The starting design is a 67-residue minibinder that lays its fourth helix and the following loop against an aldehyde-activating protein from Alphaproteobacteria.

Target sequence: MTGKCLCGEASVTIDAKPEFINDCNCSLCRKAGGAWGYFPSASVQTSGKTFSISRPDKNPPSVEIHSCETCATTTHWVLTKSFKDQNPSVDQMGVNMRLFDPDELEGVEVRFPNGKDWVGEGPFGYRRTALTISGSTPW

Starting binder: QPLLEGLTLKQYALIALTVVQGESPEEVAKKAKKAAKDAKNYTPSEAREYLGMALMNPDAPDDDEDQ

The predicted pose of the binder on its target:
């Protein structure tokens, strides 16, 4: 299944629906406009030109966030080289599930963690009950 | 199963907790004991969720160990 940016020049292709979608309300996720499906990097193909940023508020940053070079739609994030060098067994990337038509996401659970109030360690809470995407419970 | 094939549940939770903290080697060792204990209580789905939250949350109070 393939999700495209607004202008159609950047795309992300995945082999299957994600186990769940993470719709976090932390400032990064809100401002990037991203809600993430998590995948091993080998299962995701990206196409088209994107620019990336590493977060200036982390040193060293753990992720690079990609957006379409033309229309700025957020497409995905990947682990940084420095993070992978220090954590060679870790393999997780995020795909912005907003790139996909909602009809393609039927049956997927969406979780709403309260990242805004999370202190960065220990358990985090949820700001609302998870939903399963359907015609009667749209995301 | 590729997402967890290279790591146990404990290793995912440990990495999420220590990477966000950006600690010295001594602090990582202390937190690794705690994280390993906490990781016993995670399902694979919860560990993937926790790792994603830890990697992406800008509001976490952690500083990197380089300081």
């Amino acid at each position: 299944m393939t999700g495209k940016c607004l202008c159609g020049e950047a795309s992300v292709t995945i082999d299957a629906k994600p186990e769940f979608i993470n719709d976090c309300n932390c400032s990064l996720c809100r401002k990037a406009g991203g809600a993430w499906g998590y995948f091993p990097s080998a299962s995701v193909q990206t196409s088209g030109k994107t620019f990336s940023i590493s977060r200036p508020d982390k040193n060293p940053p753990s992720v690079e966030i990609h957006s379409c070079e033309t229309c700025a739609t957020t497409t995905h994030w990947v682990l940084t080289k420095s993070f992978k060098d220090q954590n060679p067994s870790v393999d997780q990337m995020g795909v912005n599930m907003r790139l996909f038509d909602p009809d393609e996401l039927e049956g997927v659970e969406v979780r709403f963690p309260n990242g805004k109030d999370w202190v960065g360690e220990g358990p985090f809470g949820y700001r609302r009950t998870a939903l399963t995407i359907s015609g009667s419970t749209p995301w | 199963q590729p997402l967890l094939e290279g790591l146990t549940l404990k290793q995912y939770a440990l990495i999420a907790l220590t990477v966000v903290q950006g600690e010295s080697p001594e602090e990582v060792a202390k937190k690794a004991k705690k994280a390993a204990k906490d990781a016993k209580n995670y399902t694979p789905s919860e560990a993937r969720e926790y790792l994603g939250m830890a990697l992406m949350n800008p509001d976490a109070p952690d500083d990197d160990e380089d300081q």

At one end of that helix, the binder's Ser45, Arg48 and Glu49 make polar contacts around the target's Glu19 and Arg111. Further along, the binder's Met53, Leu55 and Met56 rest against largely hydrophobic surfaces. All structures and changes in binding here come from computation, not experiment.

Each candidate modifies the template, meaning the best design so far. Swaps are always in the binder, and the contact partners named belong to the target.

## Histidine at 64

What comes of changing aspartate 64, a loop residue with no steady partner, to histidine? Predicted binding is unchanged. The pose shifts, but histidine finds no lasting contact either.

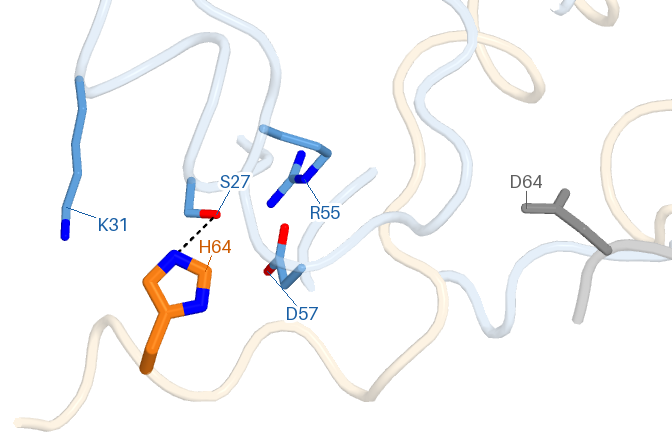
Aspartate 64 (gray) to histidine (orange), with target Ser27, Lys31, Arg55 and Asp57 in blue. In every panel, a dashed line is a polar contact in that particular model; the text follows the consensus of the predictions, so the two can differ.

## Glutamate at 64

And if the same unengaged aspartate 64 goes to glutamate? The candidate ranks about the same. The pose moves again, and the longer acid remains unpaired.

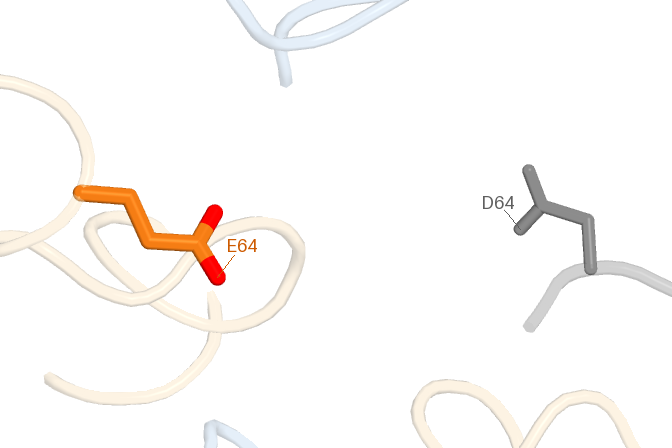
Aspartate 64 to glutamate, with no target residue close enough to show.

## Two loop swaps

Leucine 3 has no steady partner, while proline 61 leans on Val119. What about leucine 3 to proline with proline 61 to glutamate? The pair is predicted to be tolerated. Neither new residue holds the target, so the Val119 contact seems dispensable, or is offset by new backbone hydrogen bonds to Lys58.

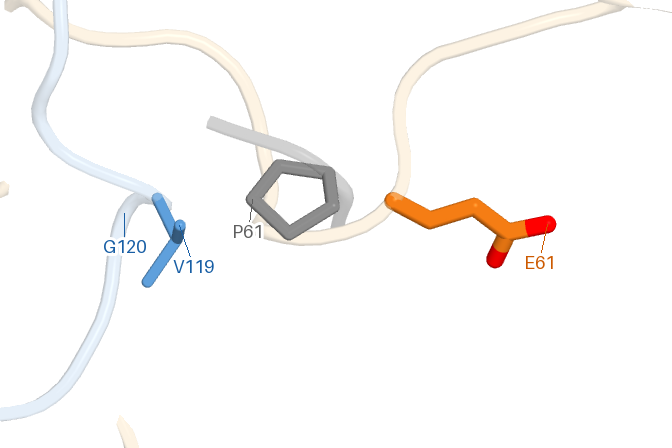
Proline 61 to glutamate, beside target Val119 and Gly120.

## Positions 50 and 58

Tyrosine 50 touches Trp118, Gly122 and Phe124, and proline 58 meets Cys26, Ser27, Leu28 and Arg55. How does tyrosine 50 to histidine with proline 58 to valine fare? Computed binding holds level. Histidine keeps Phe124 and a hydrogen bond to the Gly122 backbone, while valine only grazes the target. New contacts in a shifted pose may compensate.

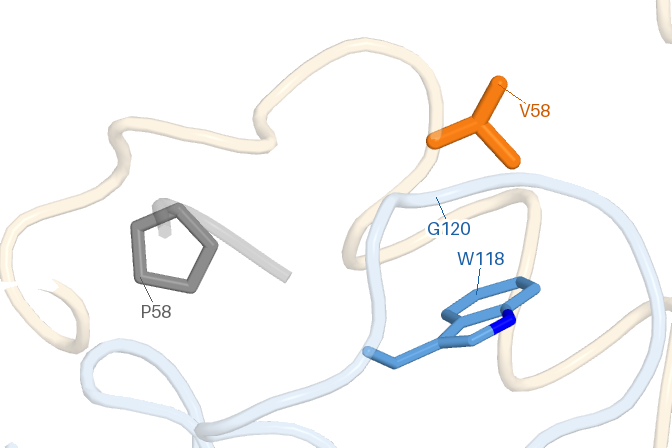
Proline 58 to valine, near target Trp118 and Gly120.

## Glutamine at 49

Glutamate 49 forms a salt bridge with Arg111 amid Phe20, Phe124 and Tyr126. What does changing it to glutamine do? Predicted binding is improved, and this becomes the template.

Glutamine keeps the aromatic contacts and hydrogen-bonds to Asn22, Arg111 and Tyr126 as the pose shifts. A neutral amide probably costs less to bury among rings than a charge does, and it can donate hydrogen bonds as well as accept them.

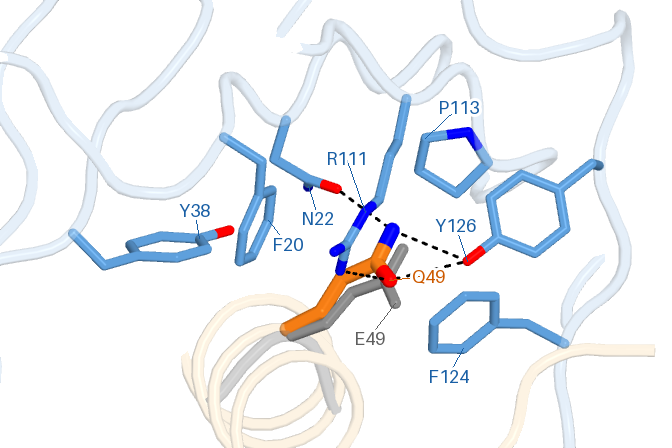
Glutamate 49 to glutamine, among target Phe20, Asn22, Arg111, Phe124 and Tyr126.

## Positions 4 and 64

In this template, aspartate 64 pairs with Arg30, and leucine 4 has no steady contact. Does leucine 4 to alanine with aspartate 64 to glutamate matter? The ranking hardly moves. Glutamate bridges to both Arg30 and Lys116, but salt bridges on a flexible tail may be worth little.

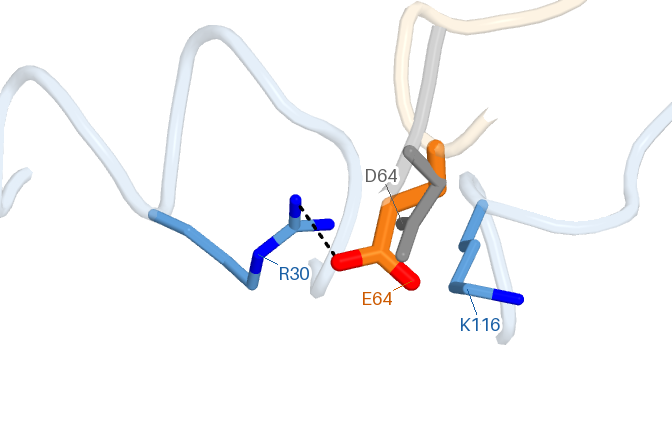
Aspartate 64 to glutamate, with target Arg30 and Lys116.

## Tyrosine at 56

Methionine 56 nestles among Leu28, Trp36, Val63 and Trp77. What if it changes to tyrosine? The candidate ranks far worse, and its placement cannot be modelled reliably. A pocket suited to a flexible, nonpolar chain probably cannot fit a rigid ring with a hydroxyl.

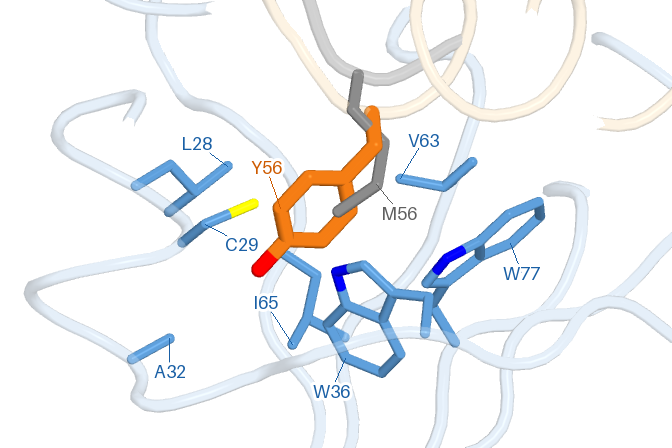
Methionine 56 to tyrosine, with target Leu28, Trp36, Val63 and Trp77.

## Tyrosine at 16

Alanine 16, on the first helix, has no steady contact. What follows from changing it to tyrosine? Computed binding goes up sharply, making this the new template.

The ring lies against Val90, Asp91 and Gln92, and the tyrosine hydrogen-bonds to the Asp91 backbone. The pose shifts, and the binder's Leu9, Lys10 and Tyr12 also engage. The larger side chain appears to recruit the first helix as a second binding surface.

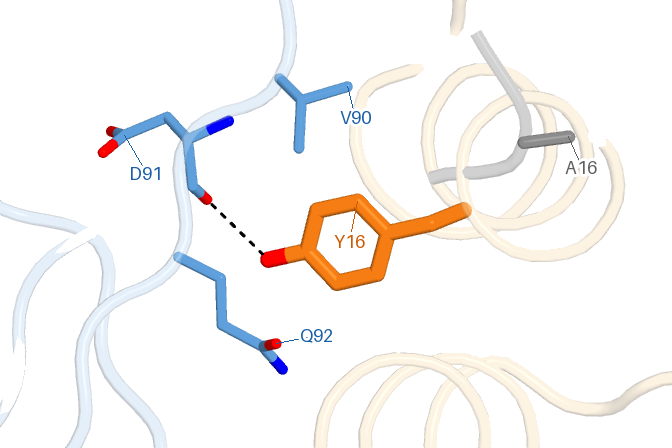
Alanine 16 to tyrosine, with target Val90, Asp91 and Gln92.

## Serine at 57

Asparagine 57, just past the fourth helix, hydrogen-bonds to Lys58 and the Trp118 backbone and touches Gly120. How does a change to serine fare? Predicted binding is greatly reduced. Serine still bonds to Lys58 but loses the Trp118 bond and Gly120, and some first-helix contacts disappear. It may be too short to span both sides.

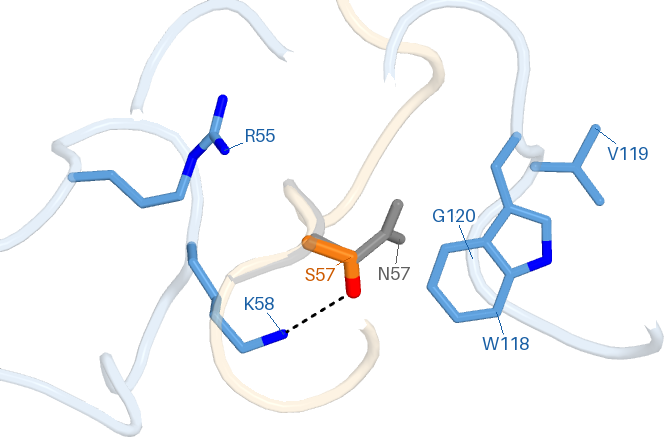
Asparagine 57 to serine, near target Lys58, Trp118 and Gly120.

## Positions 4 and 32

Neither of these loop positions has a steady partner. What about leucine 4 to alanine with alanine 32 to serine? The pair is predicted to be advantageous, and both swaps enter the template. Alanine merely brushes Gly122 and Pro123, and serine stays unengaged. The contacts do not explain the gain, and neither swap can be credited alone.

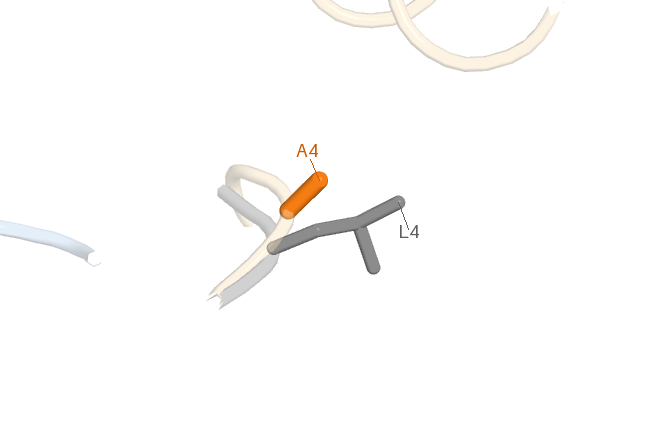
Leucine 4 to alanine, with no target residue close enough to show.

## Positions 45 and 55

Serine 45 hydrogen-bonds to Glu19 and Arg111, while leucine 55 sits against Val63, Trp77, Leu79 and Phe83. What happens with serine 45 to aspartate and leucine 55 to tyrosine? The candidate ranks worse. Aspartate pairs with Arg111 but brings negative charge near Glu19. Tyrosine keeps the hydrophobic contacts and bonds to Gln92, which the binder's Leu51 no longer touches. Repulsion or crowding could be responsible.

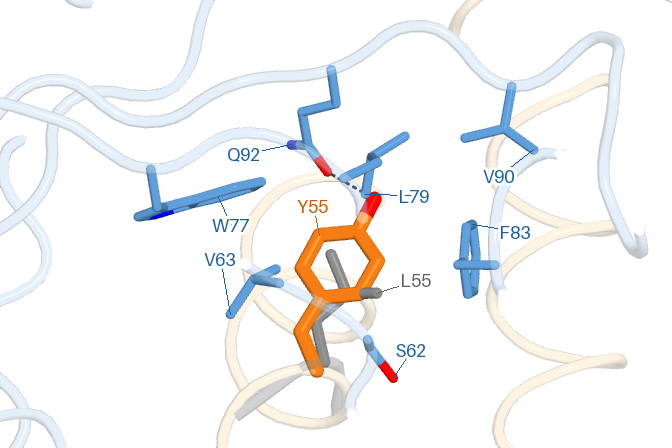
Leucine 55 to tyrosine, among target Val63, Trp77, Leu79, Phe83 and Gln92.

## Lysine at 51

Leucine 51 rests against Gln92. What does changing it to lysine do? The swap is predicted to be severely damaging, and no trustworthy pose emerges. One possible reason is the cost of placing a charge where the helix closes against the target.

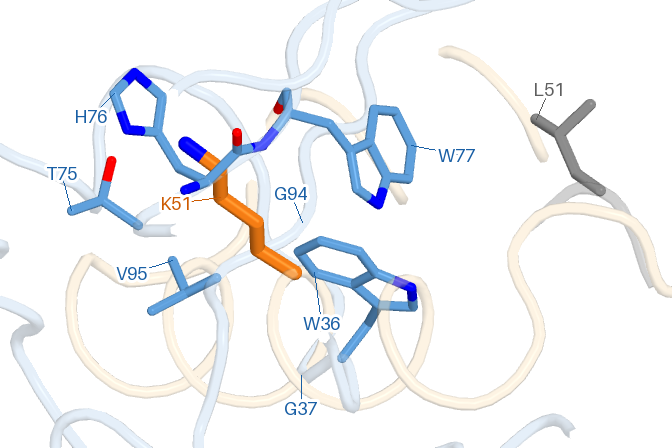
Leucine 51 to lysine, overlaid on the earlier pose near target Trp36, Trp77 and Val95.

## Glycine at 62

Aspartate 62 hydrogen-bonds to Ser27 and touches Lys116. What if it goes to glycine? Predicted binding is essentially unchanged. Those contacts vanish, suggesting that this part of the tail contributes little.

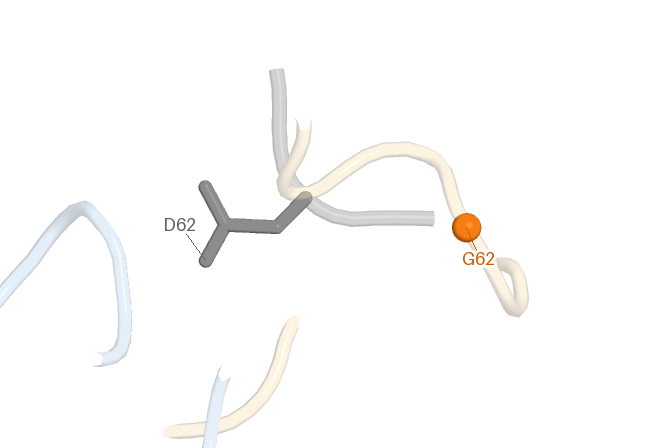
Aspartate 62 to glycine, with no target residue close enough to show.

## Positions 13 and 21

Alanine 13 skims Phe83, Asn87 and Val90, and glutamine 21 hydrogen-bonds to the backbones of Ser89 and Asp91. How does alanine 13 to leucine with glutamine 21 to isoleucine do? Computed binding goes down steeply. Leucine meets Phe83, but isoleucine's side chain cannot hydrogen-bond, and the binder's Leu9 and Lys10 lose contacts. Added bulk, lost bonds or both may unseat the first helix.

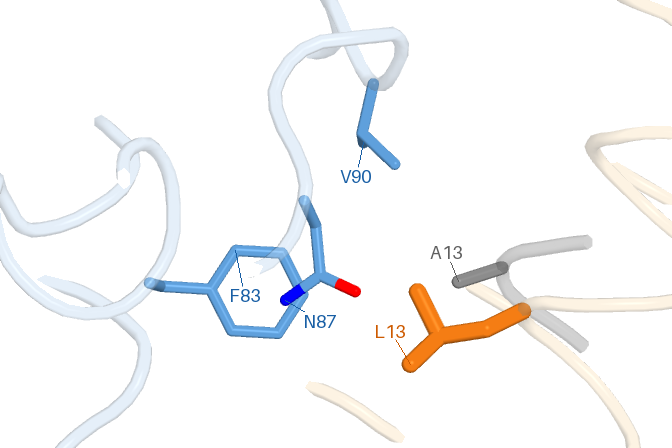
Alanine 13 to leucine, beside target Phe83, Asn87 and Val90.

## Arginine at 45

What about changing serine 45, the partner of Glu19 and Arg111, to arginine? This is predicted to be tolerated. Arginine lies along Glu19 and Phe20 and gains a salt bridge to Glu109, perhaps offset by repulsion from Arg111.

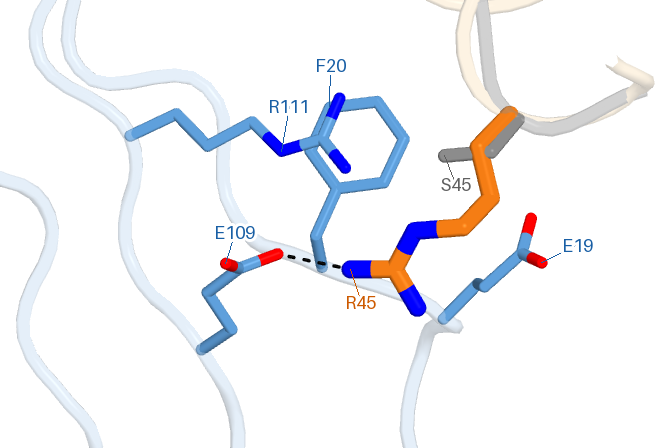
Serine 45 to arginine, with target Glu19, Phe20, Glu109 and Arg111.

## Positions 9 and 55

Leucines 9 and 55 both touch Phe83, and the latter also covers Val63, Trp77 and Leu79. What comes of leucine 9 to lysine with leucine 55 to asparagine? Predicted binding is reduced. Both new residues hydrogen-bond to Ser62 and leave the hydrophobic patch, probably a poor exchange for burying it.

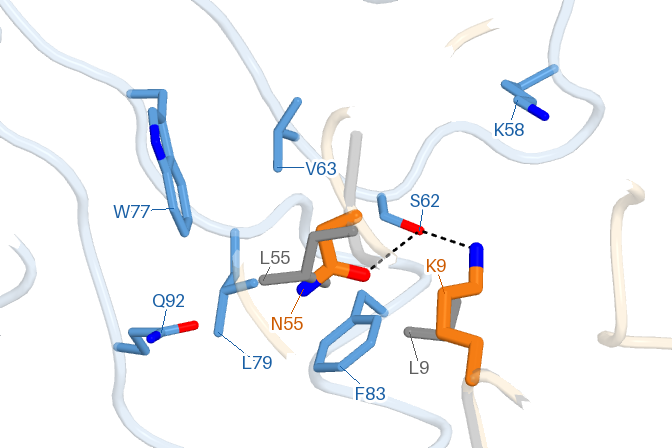
Leucine 9 to lysine and leucine 55 to asparagine, around target Ser62, Trp77 and Phe83.

## Positions 51 and 64

Leucine 51 contacts Gln92, and aspartate 64 pairs with Arg30. Where does leucine 51 to valine with aspartate 64 to phenylalanine land? It ranks worse. Valine scarcely reaches Gln92, and phenylalanine has no steady partner. The earlier tolerance at 64 points toward the shorter valine, though neither swap is isolated.

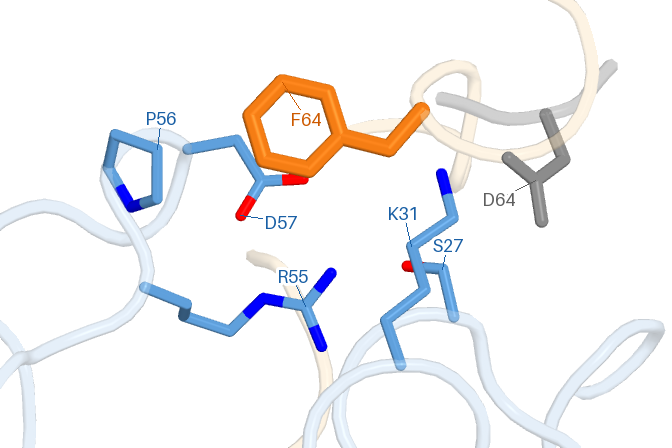
Aspartate 64 to phenylalanine, with target Ser27, Lys31, Arg55 and Asp57.

## Positions 9 and 48

Leucine 9 touches Phe83, and arginine 48 forms a salt bridge with Glu19. What about leucine 9 to phenylalanine with arginine 48 to leucine? Computed binding goes down. Phenylalanine contacts Lys58 and Phe83, and the new leucine meets Phe20 and Tyr38. That packing may not repay the loss of the salt bridge and of hydrogen bonds from the binder's Lys10.

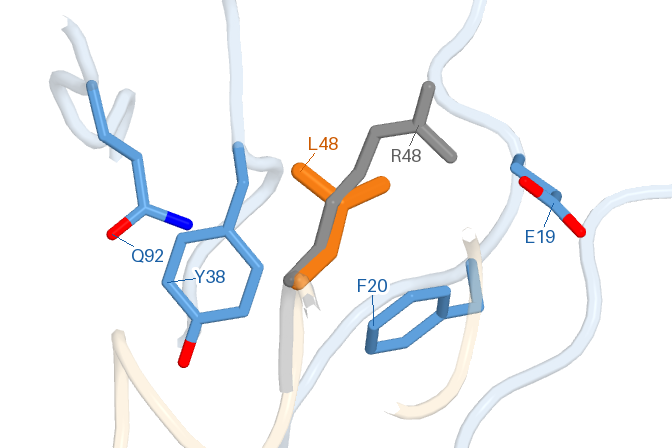
Arginine 48 to leucine, near target Glu19, Phe20, Tyr38 and Gln92.

## Positions 52 and 55

Glycine 52 lightly contacts Tyr38 and Gln92, a turn away from leucine 55 and its hydrophobic patch. How does glycine 52 to leucine with leucine 55 to lysine fare? The pair is predicted to be highly damaging. Leucine reaches Asn22 and Trp77, and lysine lies across the patch and bonds to Gln92, but some first-helix contacts are lost. Crowding at 52 and buried charge at 55 are both plausible causes.

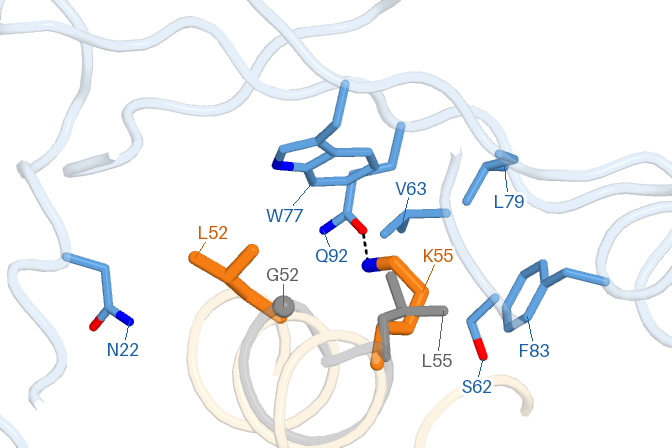
Glycine 52 to leucine and leucine 55 to lysine, with target Asn22, Trp77, Phe83 and Gln92.

## What this target wants

The best design carries glutamate 49 to glutamine, alanine 16 to tyrosine, leucine 4 to alanine and alanine 32 to serine. It ranks far better than the start, and its interface is predicted with confidence.

Final binder: QPLAEGLTLKQYALIYLTVVQGESPEEVAKKSKKAAKDAKNYTPSEARQYLGMALMNPDAPDDDEDQ

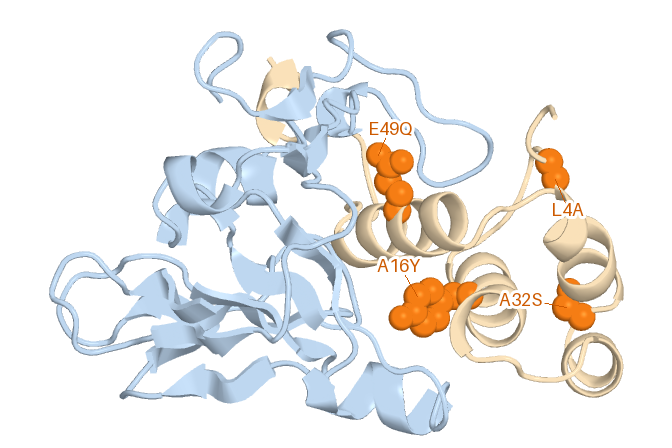
The final complex, with the target pale blue, the binder pale orange and the changed side chains as orange spheres.

The predictions favor a binder that engages with two helices. On its fourth, they prefer nonpolar side chains of moderate size: Leu51, Leu55 against the target's Trp77 and Phe83, and flexible Met56 in the neighboring pocket. Position 49 does better as a neutral amide than as an acid, and position 57 as asparagine than as serine. On the first helix, a tyrosine at 16 that reaches the target's Val90 to Gln92 loop brings the largest predicted gain.

Paired swaps suggest, less firmly, keeping the binder's Ala13 and Gly52 small, Gln21 able to hydrogen-bond and Arg48 positive. Salt bridges and hydrogen bonds from its tail seem to matter little. The things to avoid are a lysine at 51, a bulky ring at 56 and, probably, polar or charged side chains at 55.